The target is a deazaflavin-dependent oxidoreductase of the nitroreductase family, from Actinomycetota: MSLKNWNFRQKPTGMWKRLLRLPVHLYRARLGFIMGERILLLTHRGRVSGRVFQTPVEVVEHDQETDEYIICSGTGPHADWYRNITEQPAEQVQVRNRRWRPHQRMLDGREAAQRFARYEKRHPRTARRLLTSMGKGYDGTENGRAAMMASMPMVAFSYSEWL

The starting design is a helical minibinder of 69 residues: NEDEKELKRRVARILIKYMLKLVKEALGEVSVEDLYLVIDFYGEIFLDFTGDPDLVREFLRAAEREIGQ

Predicted complex (target, then binder):
């Protein structure tokens, strides 16, 4: 895999870095509500350091029927935030001005593929960029999409004040 | 109410001005395709935040001018 396949998800520099980090600055200024439901601010504990981190992550889908917010690791199962919440559940999520301790569930490949297919229809250019960054396309079938989702694991967050 | 909508429009215009500056300065650092991804992403955010499709249309047109010259 070439370094070019990771440019969008690798550490950017220059003005591109400033543009991509704009959401971080908005959340730090308590203006994260501007991002609406397109970004979720994830509070997670480092599995090694024990430190608390906050990471803005794109919302793949807000399921209106279940009131779940779905996020995806576009860099794969080794992303720090994904590994952290696999070890210890997310301590908090924030969408708009609402902050809560979520119930979290990891999606299986079939559900992840269905949600990615809907995301692809809503954001075809972004979805193509993500697929290109993985170096190979998929065959466009449901089974091919499900197999590819192992490289982009998804997590659903729901409101869980009853936990 | 109208005061809240006006405040949201003002906040969005400030962010748009800053973003257009960053887009212009990022030309040559990244592909035009990647810049359009960011522009489309924020276009949706500003539409949701302001409820003002004319403001969003102005943003998209200005961004296209910066990117496509």
């Amino acid at each position: 895999m070439s370094l070019k396949n990771w440019n969008f998800r690798q550490k950017p520099t220059g003005m591109w870095k400033r543009l991509l980090r704009l959401p971080v600055h908005l959340y730090r200024a308590r203006l994260g509500f501007i991002m609406g439901e397109r970004i979720l601010l994830l509070t997670h504990r480092g599995r090694v350091s024990g430190r608390v981190f906050q990471t803005p992550v794109e919302v793949v889908e807000h399921d209106q029927e279940t009131d779940e917010y779905i996020i995806c690791s576009g860099t794969g199962p080794h992303a720090d935030w994904y590994r952290n919440i696999t070890e210890q559940p997310a301590e908090q999520v924030q969408v708009r001005n609402r902050r809560w301790r979520p119930h979290q569930r990891m999606l299986d490949g079939r559900e992840a593929a269905q949600r990615f297919a809907r995301y692809e229809k809503r954001h075809p250019r972004t979805a193509r960029r993500l697929l290109t960054s993985m170096g190979k396309g998929y065959d466009g079938t449901e089974n091919g999409r499900a197999a590819m989702m192992a490289s982009m694991p998804m997590v659903a967050f729901s409101y869980s004040e009853w936990l | 109410n109208e005061d809240e909508k006006e405040l949201k429009r003002r906040v969005a215009r400030i962010l748009i001005k800053y973003m257009l500056k960053l887009v212009k300065e990022a030309l040559g650092e990244v592909s035009v395709e990647d810049l359009y991804l960011v522009i489309d992403f924020y276009g949706e955010i500003f539409l949701d935040f302001t409820g003002d499709p004319d403001l969003v249309r102005e943003f998209l047109r200005a961004a296209e001018r910066e990117i496509g010259q």

The target site has a hydrophobic stretch, including Met15, Trp16, Leu19, Leu22, Phe33, Ile34 and Met35, and a basic side formed by Arg38, Arg96, Arg125 and Arg129. The binder's first helix lies along the hydrophobic residues, while its second adds more packing and offers acidic side chains to the arginines. Every structure and binding verdict here comes from computation rather than measurement. Each mutant is made from, and compared with, the reference, meaning the best design so far.

Would Leu15Tyr, Tyr36Gln and Asp48Trp tighten or loosen the grip on the target? Loosen it greatly, by prediction. In the reference, Leu15 rests against target Ile34, Asp48 forms a salt bridge with target Arg96, and Tyr36 has no lasting partner. The mutant cannot be placed reliably, so its contacts are unknown. Added bulk and the lost charge are both plausible causes.

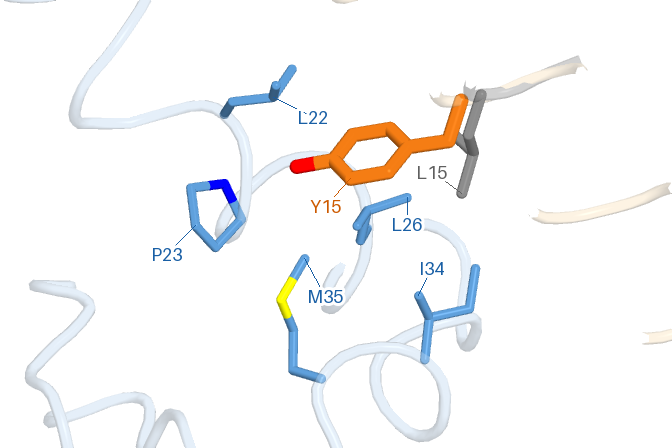
Leu15Tyr is shown with the old side chain in gray, the new one in orange, and target residues including Leu26 and Ile34 in blue. Dashes in these pictures mark polar contacts in a single prediction; the text counts only contacts that most of the models share.

Does Glu44Asp favour binding or disfavour it? Strongly disfavours it, in the model. Aspartate keeps the charge on a side chain one carbon shorter, and retains both the salt bridge to target Arg38 and the hydrogen bond to target His123. Binder Leu37 trades target Arg125 for Phe8, and binder Phe41 picks up target Glu58. These contacts do not explain so large a drop.

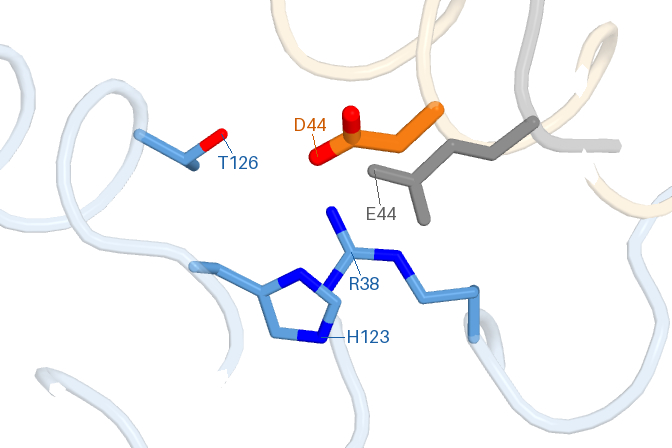
Glu44Asp is shown with target Arg38, His123 and Thr126.

Do Leu15Glu, Asp40Asn, Glu44Pro and Asp48Glu weaken or strengthen binding? They weaken predicted binding sharply, and no dependable bound structure emerges. The swaps put a charge where leucine meets target Ile34, remove the acids paired with target Arg125 and Arg38, and lengthen the one paired with Arg96. Proline may also distort the binder's second helix, since it cannot donate a backbone hydrogen bond.

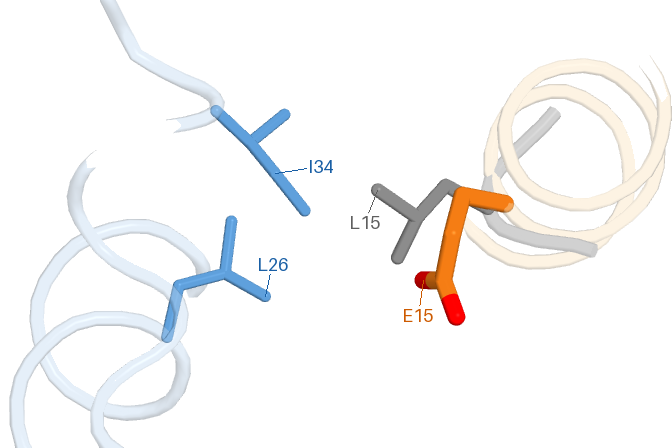
Leu15Glu is laid onto the reference pose beside target Leu26 and Ile34.

Is the mutant with Leu37Ser, Asp40Glu and Ile45Tyr a stronger binder, a weaker binder, or unchanged? A far weaker one, as computed. Binder Leu37 normally lies against target Arg125, Thr126 and Arg129, binder Asp40 pairs with target Arg125, and binder Ile45 sits among target Ile34, Met35 and Arg38. Serine may offer too little surface and tyrosine too much, though the mutant's placement is too uncertain to check.

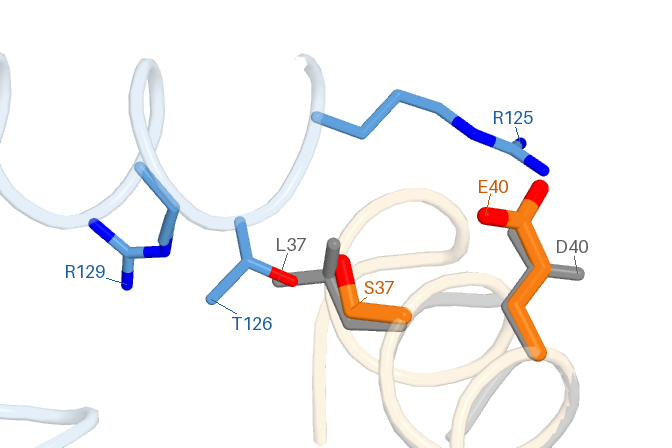
Leu37Ser and Asp40Glu are laid onto the reference pose near target Arg125, Thr126 and Arg129.

Do Val30Gly, Asp34Glu, Leu37Ala and Ile45Leu make the design bind better? No, it is predicted to bind much worse. Gly30 gives up valine's contact with target Trp16. Glu34 touches target Trp16 and Ser133 but lacks the bridge to Arg129, Ala37 keeps only target Arg129, and Leu45 no longer reaches target Arg38. Binder Asp40 gains a salt bridge while Asp48 loses one. Thinner packing across several positions is a reasonable explanation.

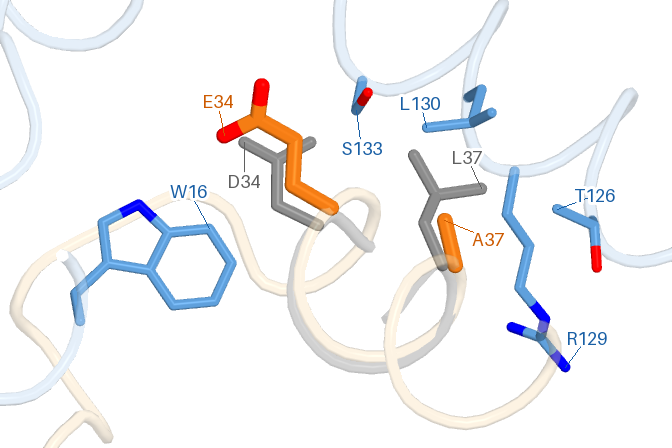
Asp34Glu and Leu37Ala are shown near target Trp16, Arg129 and Ser133, with the old binder laid onto the new pose.

If we swap in Leu15Ala, Tyr18Phe, Tyr36Phe and Ile45Val, does the binder hold on any differently? Yes, it loses much of its predicted hold. The smaller side chains at 15 and 45 both let go of target Ile34, the binder shifts, and its Asp34 and Asp48 lose their salt bridges. Phe18 still meets target Leu22, and Phe36 newly meets target Arg129. Reduced cover over target Ile34 may contribute to the loss.

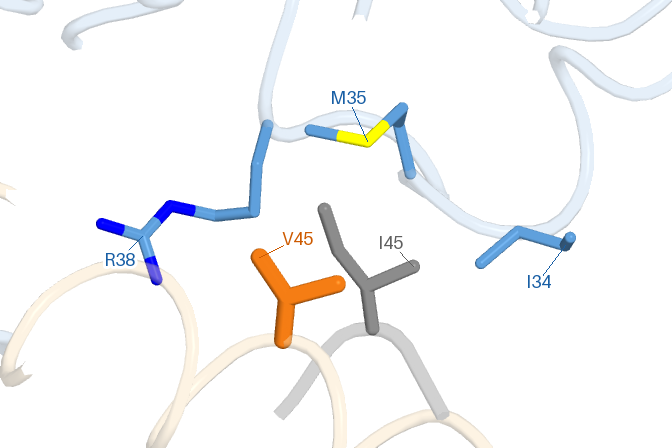
Ile45Val is shown with target Ile34, Met35 and Arg38.

Would Met19Ile, Ala26Ser and Val32Ala tighten or loosen the grip? Tighten it, the model says. Ile19 takes over methionine's contact with target Leu22, Ser26 only grazes target Met15 and Trp16 where alanine leans on Met15, and position 32 stays clear of the target. Binder Asp34 and Leu37 gain target Phe8, and binder Phe41 gains target Leu3, although binder Glu29 loses a hydrogen bond to the target's Trp16 backbone. A less flexible hydrophobe at 19 may help, but no swap can be credited separately. All three enter the new reference.

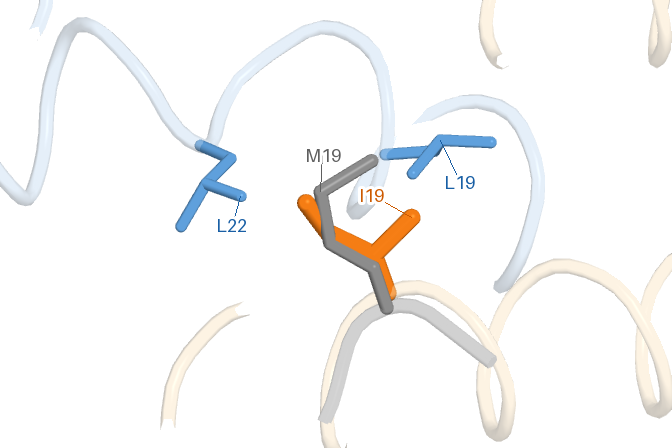
Met19Ile is shown with target Leu19 and Leu22.

Do Tyr18Val, Ser26Met, Tyr42Met and Ile45Phe favour binding or disfavour it? They are predicted to disfavour it heavily. Both tyrosines lie against target Leu22 in the reference, with Tyr42 also on target Met35. The mutant removes those rings while adding bulk at 26, near target Met15, and at 45, near target Ile34. Gaps and crowding could both result, but there is no trustworthy complex to inspect.

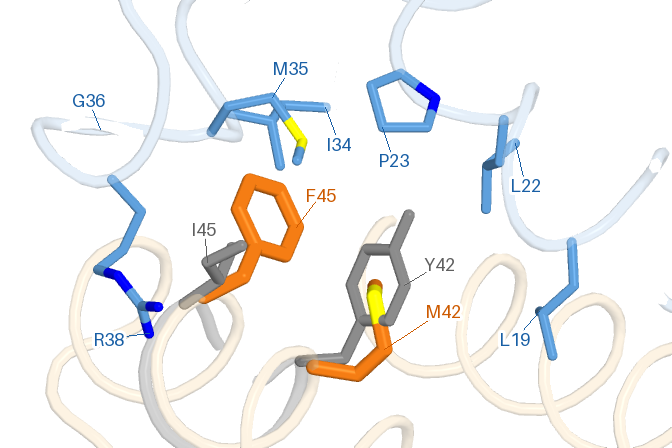
Ile45Phe and Tyr42Met are laid onto the reference pose near target Leu22, Ile34, Met35 and Arg38.

Does Tyr42Trp weaken or strengthen binding? Strengthens it, as modelled. Tyrosine reaches target Leu22 and Met35, and tryptophan keeps both while extending to Pro23 and Leu26. Because this swap comes alone, the gain belongs to it. The broader indole ring probably covers this nonpolar patch more fully than a phenol can. Trp42 is carried into the reference.

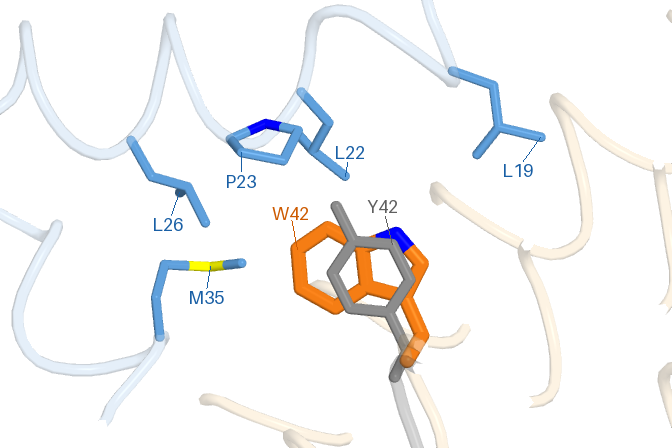
Tyr42Trp is shown with target Leu22, Pro23, Leu26 and Met35.

Where does the mutant with Leu15Phe, Glu25Asp, Phe41Leu and Phe49Arg belong: stronger, weaker or unchanged? Much weaker, by prediction. Positions 15 and 25 keep their partners. Leu41 retains target Arg38 and adds Glu58, but gives up Leu3, Trp6, Met35 and Ile39. Arg49 stays on target Ile34 and trades Phe33 for Gly36, while binder Asp34 loses its salt bridge. Replacing a ring with a charge beside hydrophobic residues is one possible cause.

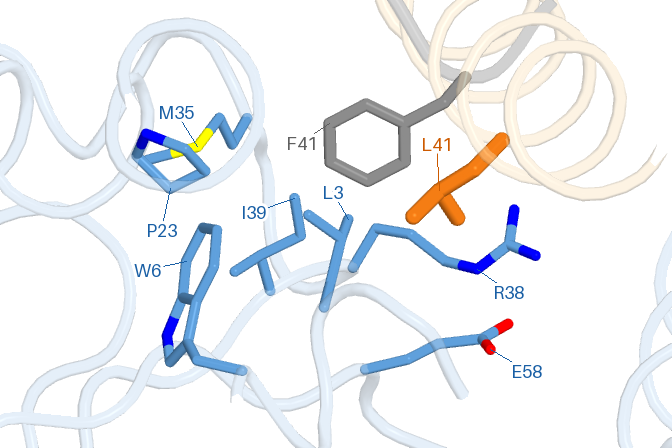
Phe41Leu is shown with target Trp6, Met35, Arg38, Ile39 and Glu58.

Do Gly28Ser, Tyr36Arg and Gly43Ala improve binding? No, computed binding is far worse. Positions 28 and 43 have no stable target contact before or after. Tyr36 only brushes target Arg125, whereas Arg36 lies against target Arg129, bringing like charges together. Binder Asp34 and Asp48 lose their salt bridges, although Asp40 gains one to target Arg129. Repulsion is plausible, but replacing the glycines could also alter how the helices fit together.

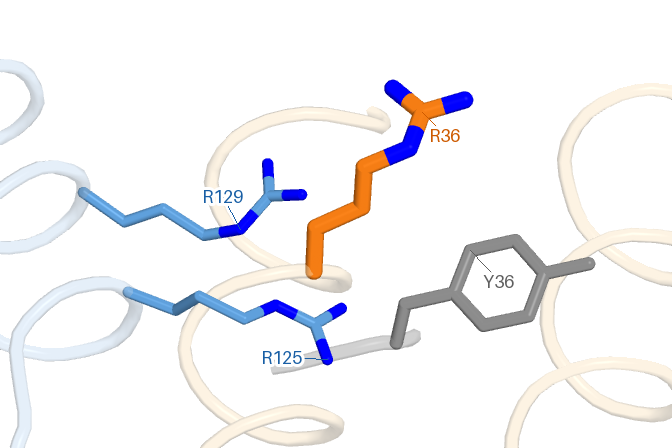
Tyr36Arg is shown with target Arg125 and Arg129.

If we swap in Leu35Phe, Phe41Leu and Glu44Asp, does the hold change? Not really; the prediction is about the same. Phe35 stays on target Trp16, and Leu41 exchanges phenylalanine's wider reach for target Arg38, Ile39 and Glu58. Asp44 keeps the bridge to target Arg38 and adds a hydrogen bond to His123. Glu44Asp is costly alone in the starting design, so its effect appears to depend on the surrounding sequence. The reference stays as it is.

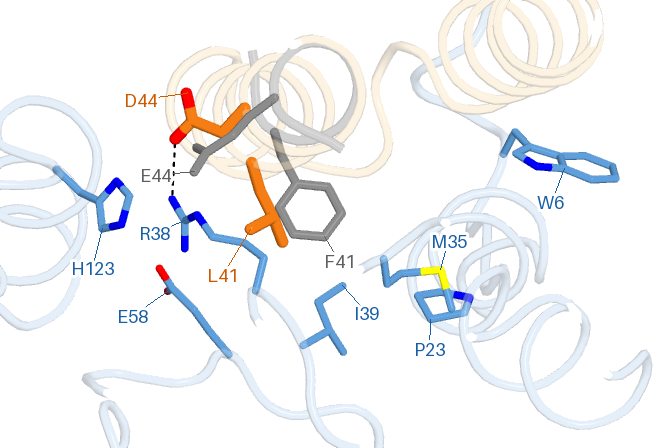
Phe41Leu and Glu44Asp are shown with target Arg38, Ile39, Glu58 and His123.

Would Glu58Arg in the binder tighten or loosen the grip? Neither, by prediction. This position is on the third helix, and neither side chain makes lasting contact with the target, which probably explains why reversing the charge matters so little. Binder Phe41 loses touch with target Leu3 at no evident cost. The swap is not kept.

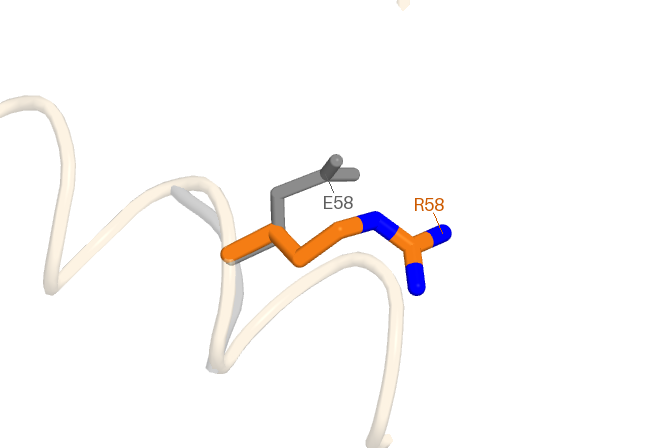
The binder's Glu58Arg is shown with no target residue close enough to draw.

Do Val30Phe, Asp34Val, Leu35Asp and Glu44Ser favour binding or disfavour it? They disfavour it greatly in the model, which finds no convincing way to seat the binder. In the reference, positions 30, 34 and 35 all touch target Trp16, while Asp34 and Glu44 pair with target Arg129 and Arg38. The mutant removes both acids and puts extra bulk and a charge near the target's tryptophan, any of which might hurt.

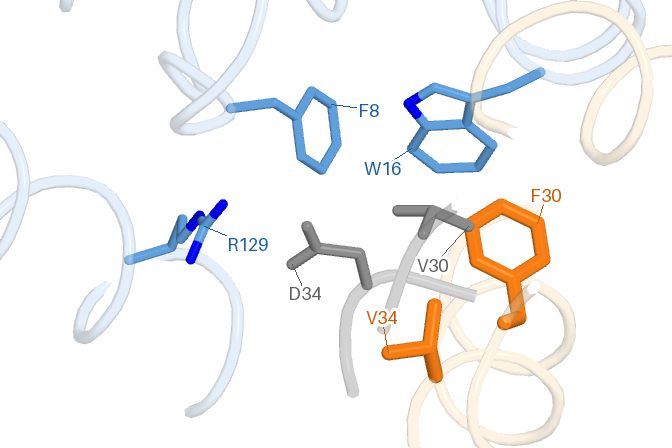
Asp34Val and Val30Phe are laid onto the reference pose near target Phe8, Trp16 and Arg129.

Do Leu15Ile, Ser26Ala, Trp42Tyr and Glu44Asp weaken or strengthen binding? They weaken it a great deal, as computed. Ile15 loses target Ile34, and Tyr42 loses target Pro23 and Leu26. Ser26, which in the current reference hydrogen-bonds to the backbone of target Trp16, becomes an alanine resting on target Met15. Asp44 keeps the bridge to target Arg38 but not the packing. Undoing Trp42 and shortening Glu44 are both suspects, given their effects as single swaps.

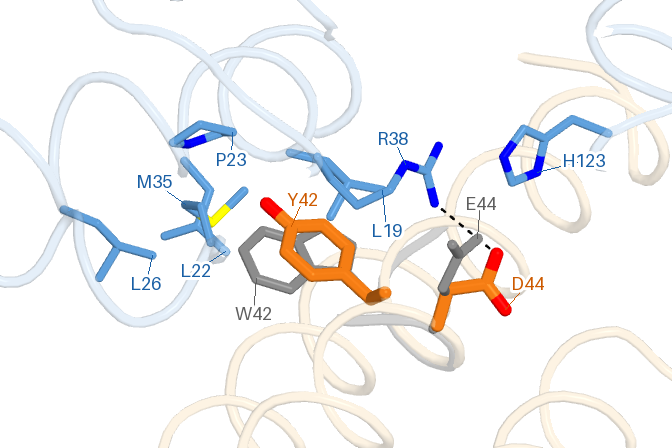
Trp42Tyr and Glu44Asp are shown with target Leu22, Pro23, Leu26 and Arg38.

Do Asp34Glu, Leu35Ala and Glu44Gln give a stronger binder, a weaker binder, or no change? A far weaker binder is expected. Glu34 and Ala35 only skim target Trp16, where their predecessors sit firmly, and Glu34 lacks the bridge to target Arg129. Neutral Gln44 touches target Arg38 but cannot form a salt bridge. Losses in both packing and charge pairing probably contribute.

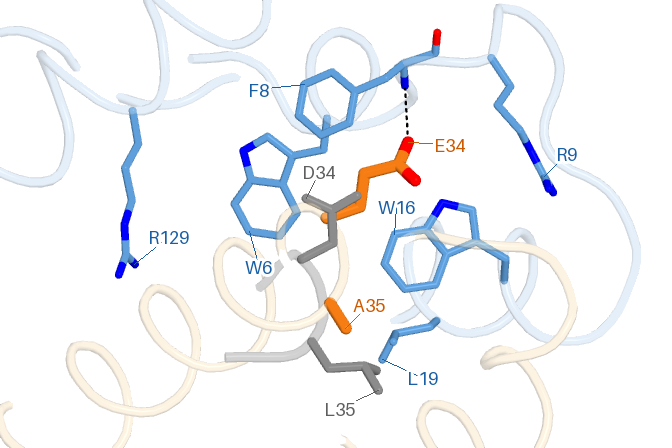
Asp34Glu and Leu35Ala are shown with target Trp6, Arg9, Trp16 and Arg129.

Does Val30Pro make the design bind better? No, predicted binding stays about the same. Proline keeps valine's contact with target Trp16, and its ring is probably easy to accommodate because position 30 lies in a loop. Binder Glu29 gains hydrogen bonds to target Thr13, while binder Ser26 loses its bond to the target's Trp16 backbone. The reference keeps valine.

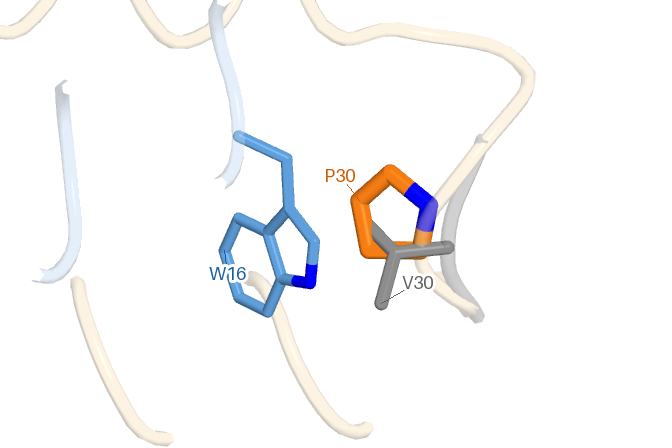
Val30Pro is shown with target Trp16.

If we swap in Phe49Tyr, does the binder hold on any differently? Not really, according to the model. Either ring lies against target Phe33 and Ile34, and the added hydroxyl finds no new partner. The aromatic surface they share seems to be what this spot uses. Phenylalanine remains in the reference.

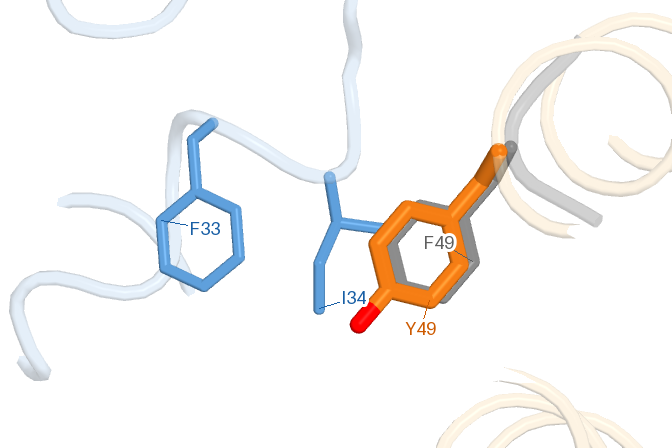
Phe49Tyr is shown with target Phe33 and Ile34.

Would Leu27Lys, Val30Ala, Phe41Ile and Glu44Asp tighten or loosen the grip? Tighten it, by prediction. Position 27 stays off the target, and Ala30 still meets target Trp16. Ile41 keeps target Arg38 and Ile39, trading Leu3, Trp6 and Met35 for Glu58 and Thr126. Asp44 holds target Arg38 and adds a hydrogen bond to His123. Binder Glu29 gains hydrogen bonds to target Thr13, while binder Asp34 loses its salt bridge. Asp44 fares badly in both mutants that retain Phe41 but is tolerated with Leu41 or Ile41, which suggests that these neighbours on the helix are coupled, though no mutant isolates the pair. All four swaps are kept.

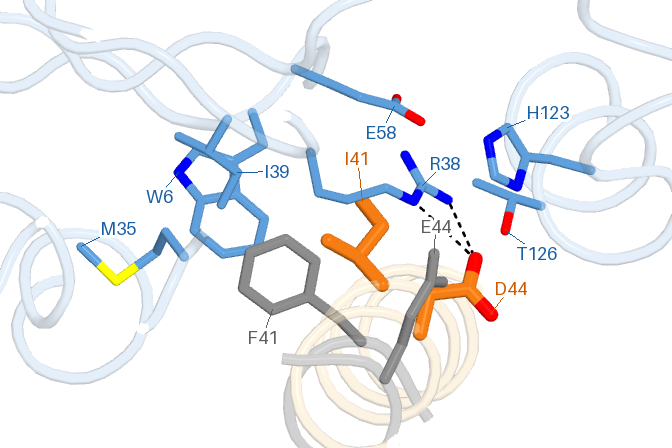
Phe41Ile and Glu44Asp are shown with target Arg38, Ile39, Glu58, His123 and Thr126.

The best design overall carries Met19Ile, Ala26Ser, Leu27Lys, Val30Ala, Val32Ala, Phe41Ile, Tyr42Trp and Glu44Asp, and is predicted to bind far better than the start.

Its sequence is: NEDEKELKRRVARILIKYILKLVKESKGEASAEDLYLVIDIWGDIFLDFTGDPDLVREFLRAAEREIGQ

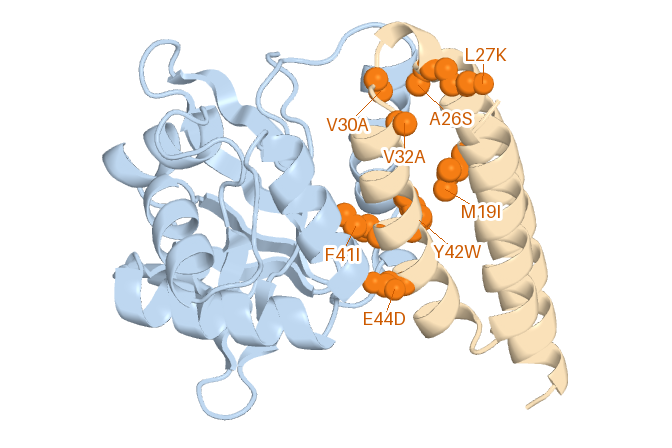
The whole final complex is shown with the target in pale blue, the binder in pale orange, and side chains that differ from the start as orange spheres.

Against this target, the predictions favour broad nonpolar cover with acids facing the arginines. The clearest preference is for tryptophan at binder position 42, over target Leu22 and Pro23. The other evidence comes mostly from combined swaps. It supports keeping binder Leu15, Ile45 and an aromatic ring at 49 around target Ile34, binder Tyr18 and Ile19 on target Leu22, and binder Leu37 against target Thr126 and Arg129. Target Trp16 is well served by binder Ser26, Asp34 and a sizeable hydrophobe at 35, with valine, proline or alanine at 30.

On the basic side, the predictions favour binder Asp40 facing target Arg125 and Arg129, and an acid at 44 facing target Arg38: glutamate alongside binder Phe41, or aspartate alongside a smaller aliphatic residue such as Ile41. They argue against combinations that trim the hydrophobic side chains at 15, 35 or 37, put charges on the nonpolar face or arginine near the target's arginines, place an aromatic ring at 45, or replace the acid at 44 with a neutral residue or a helix-breaking proline.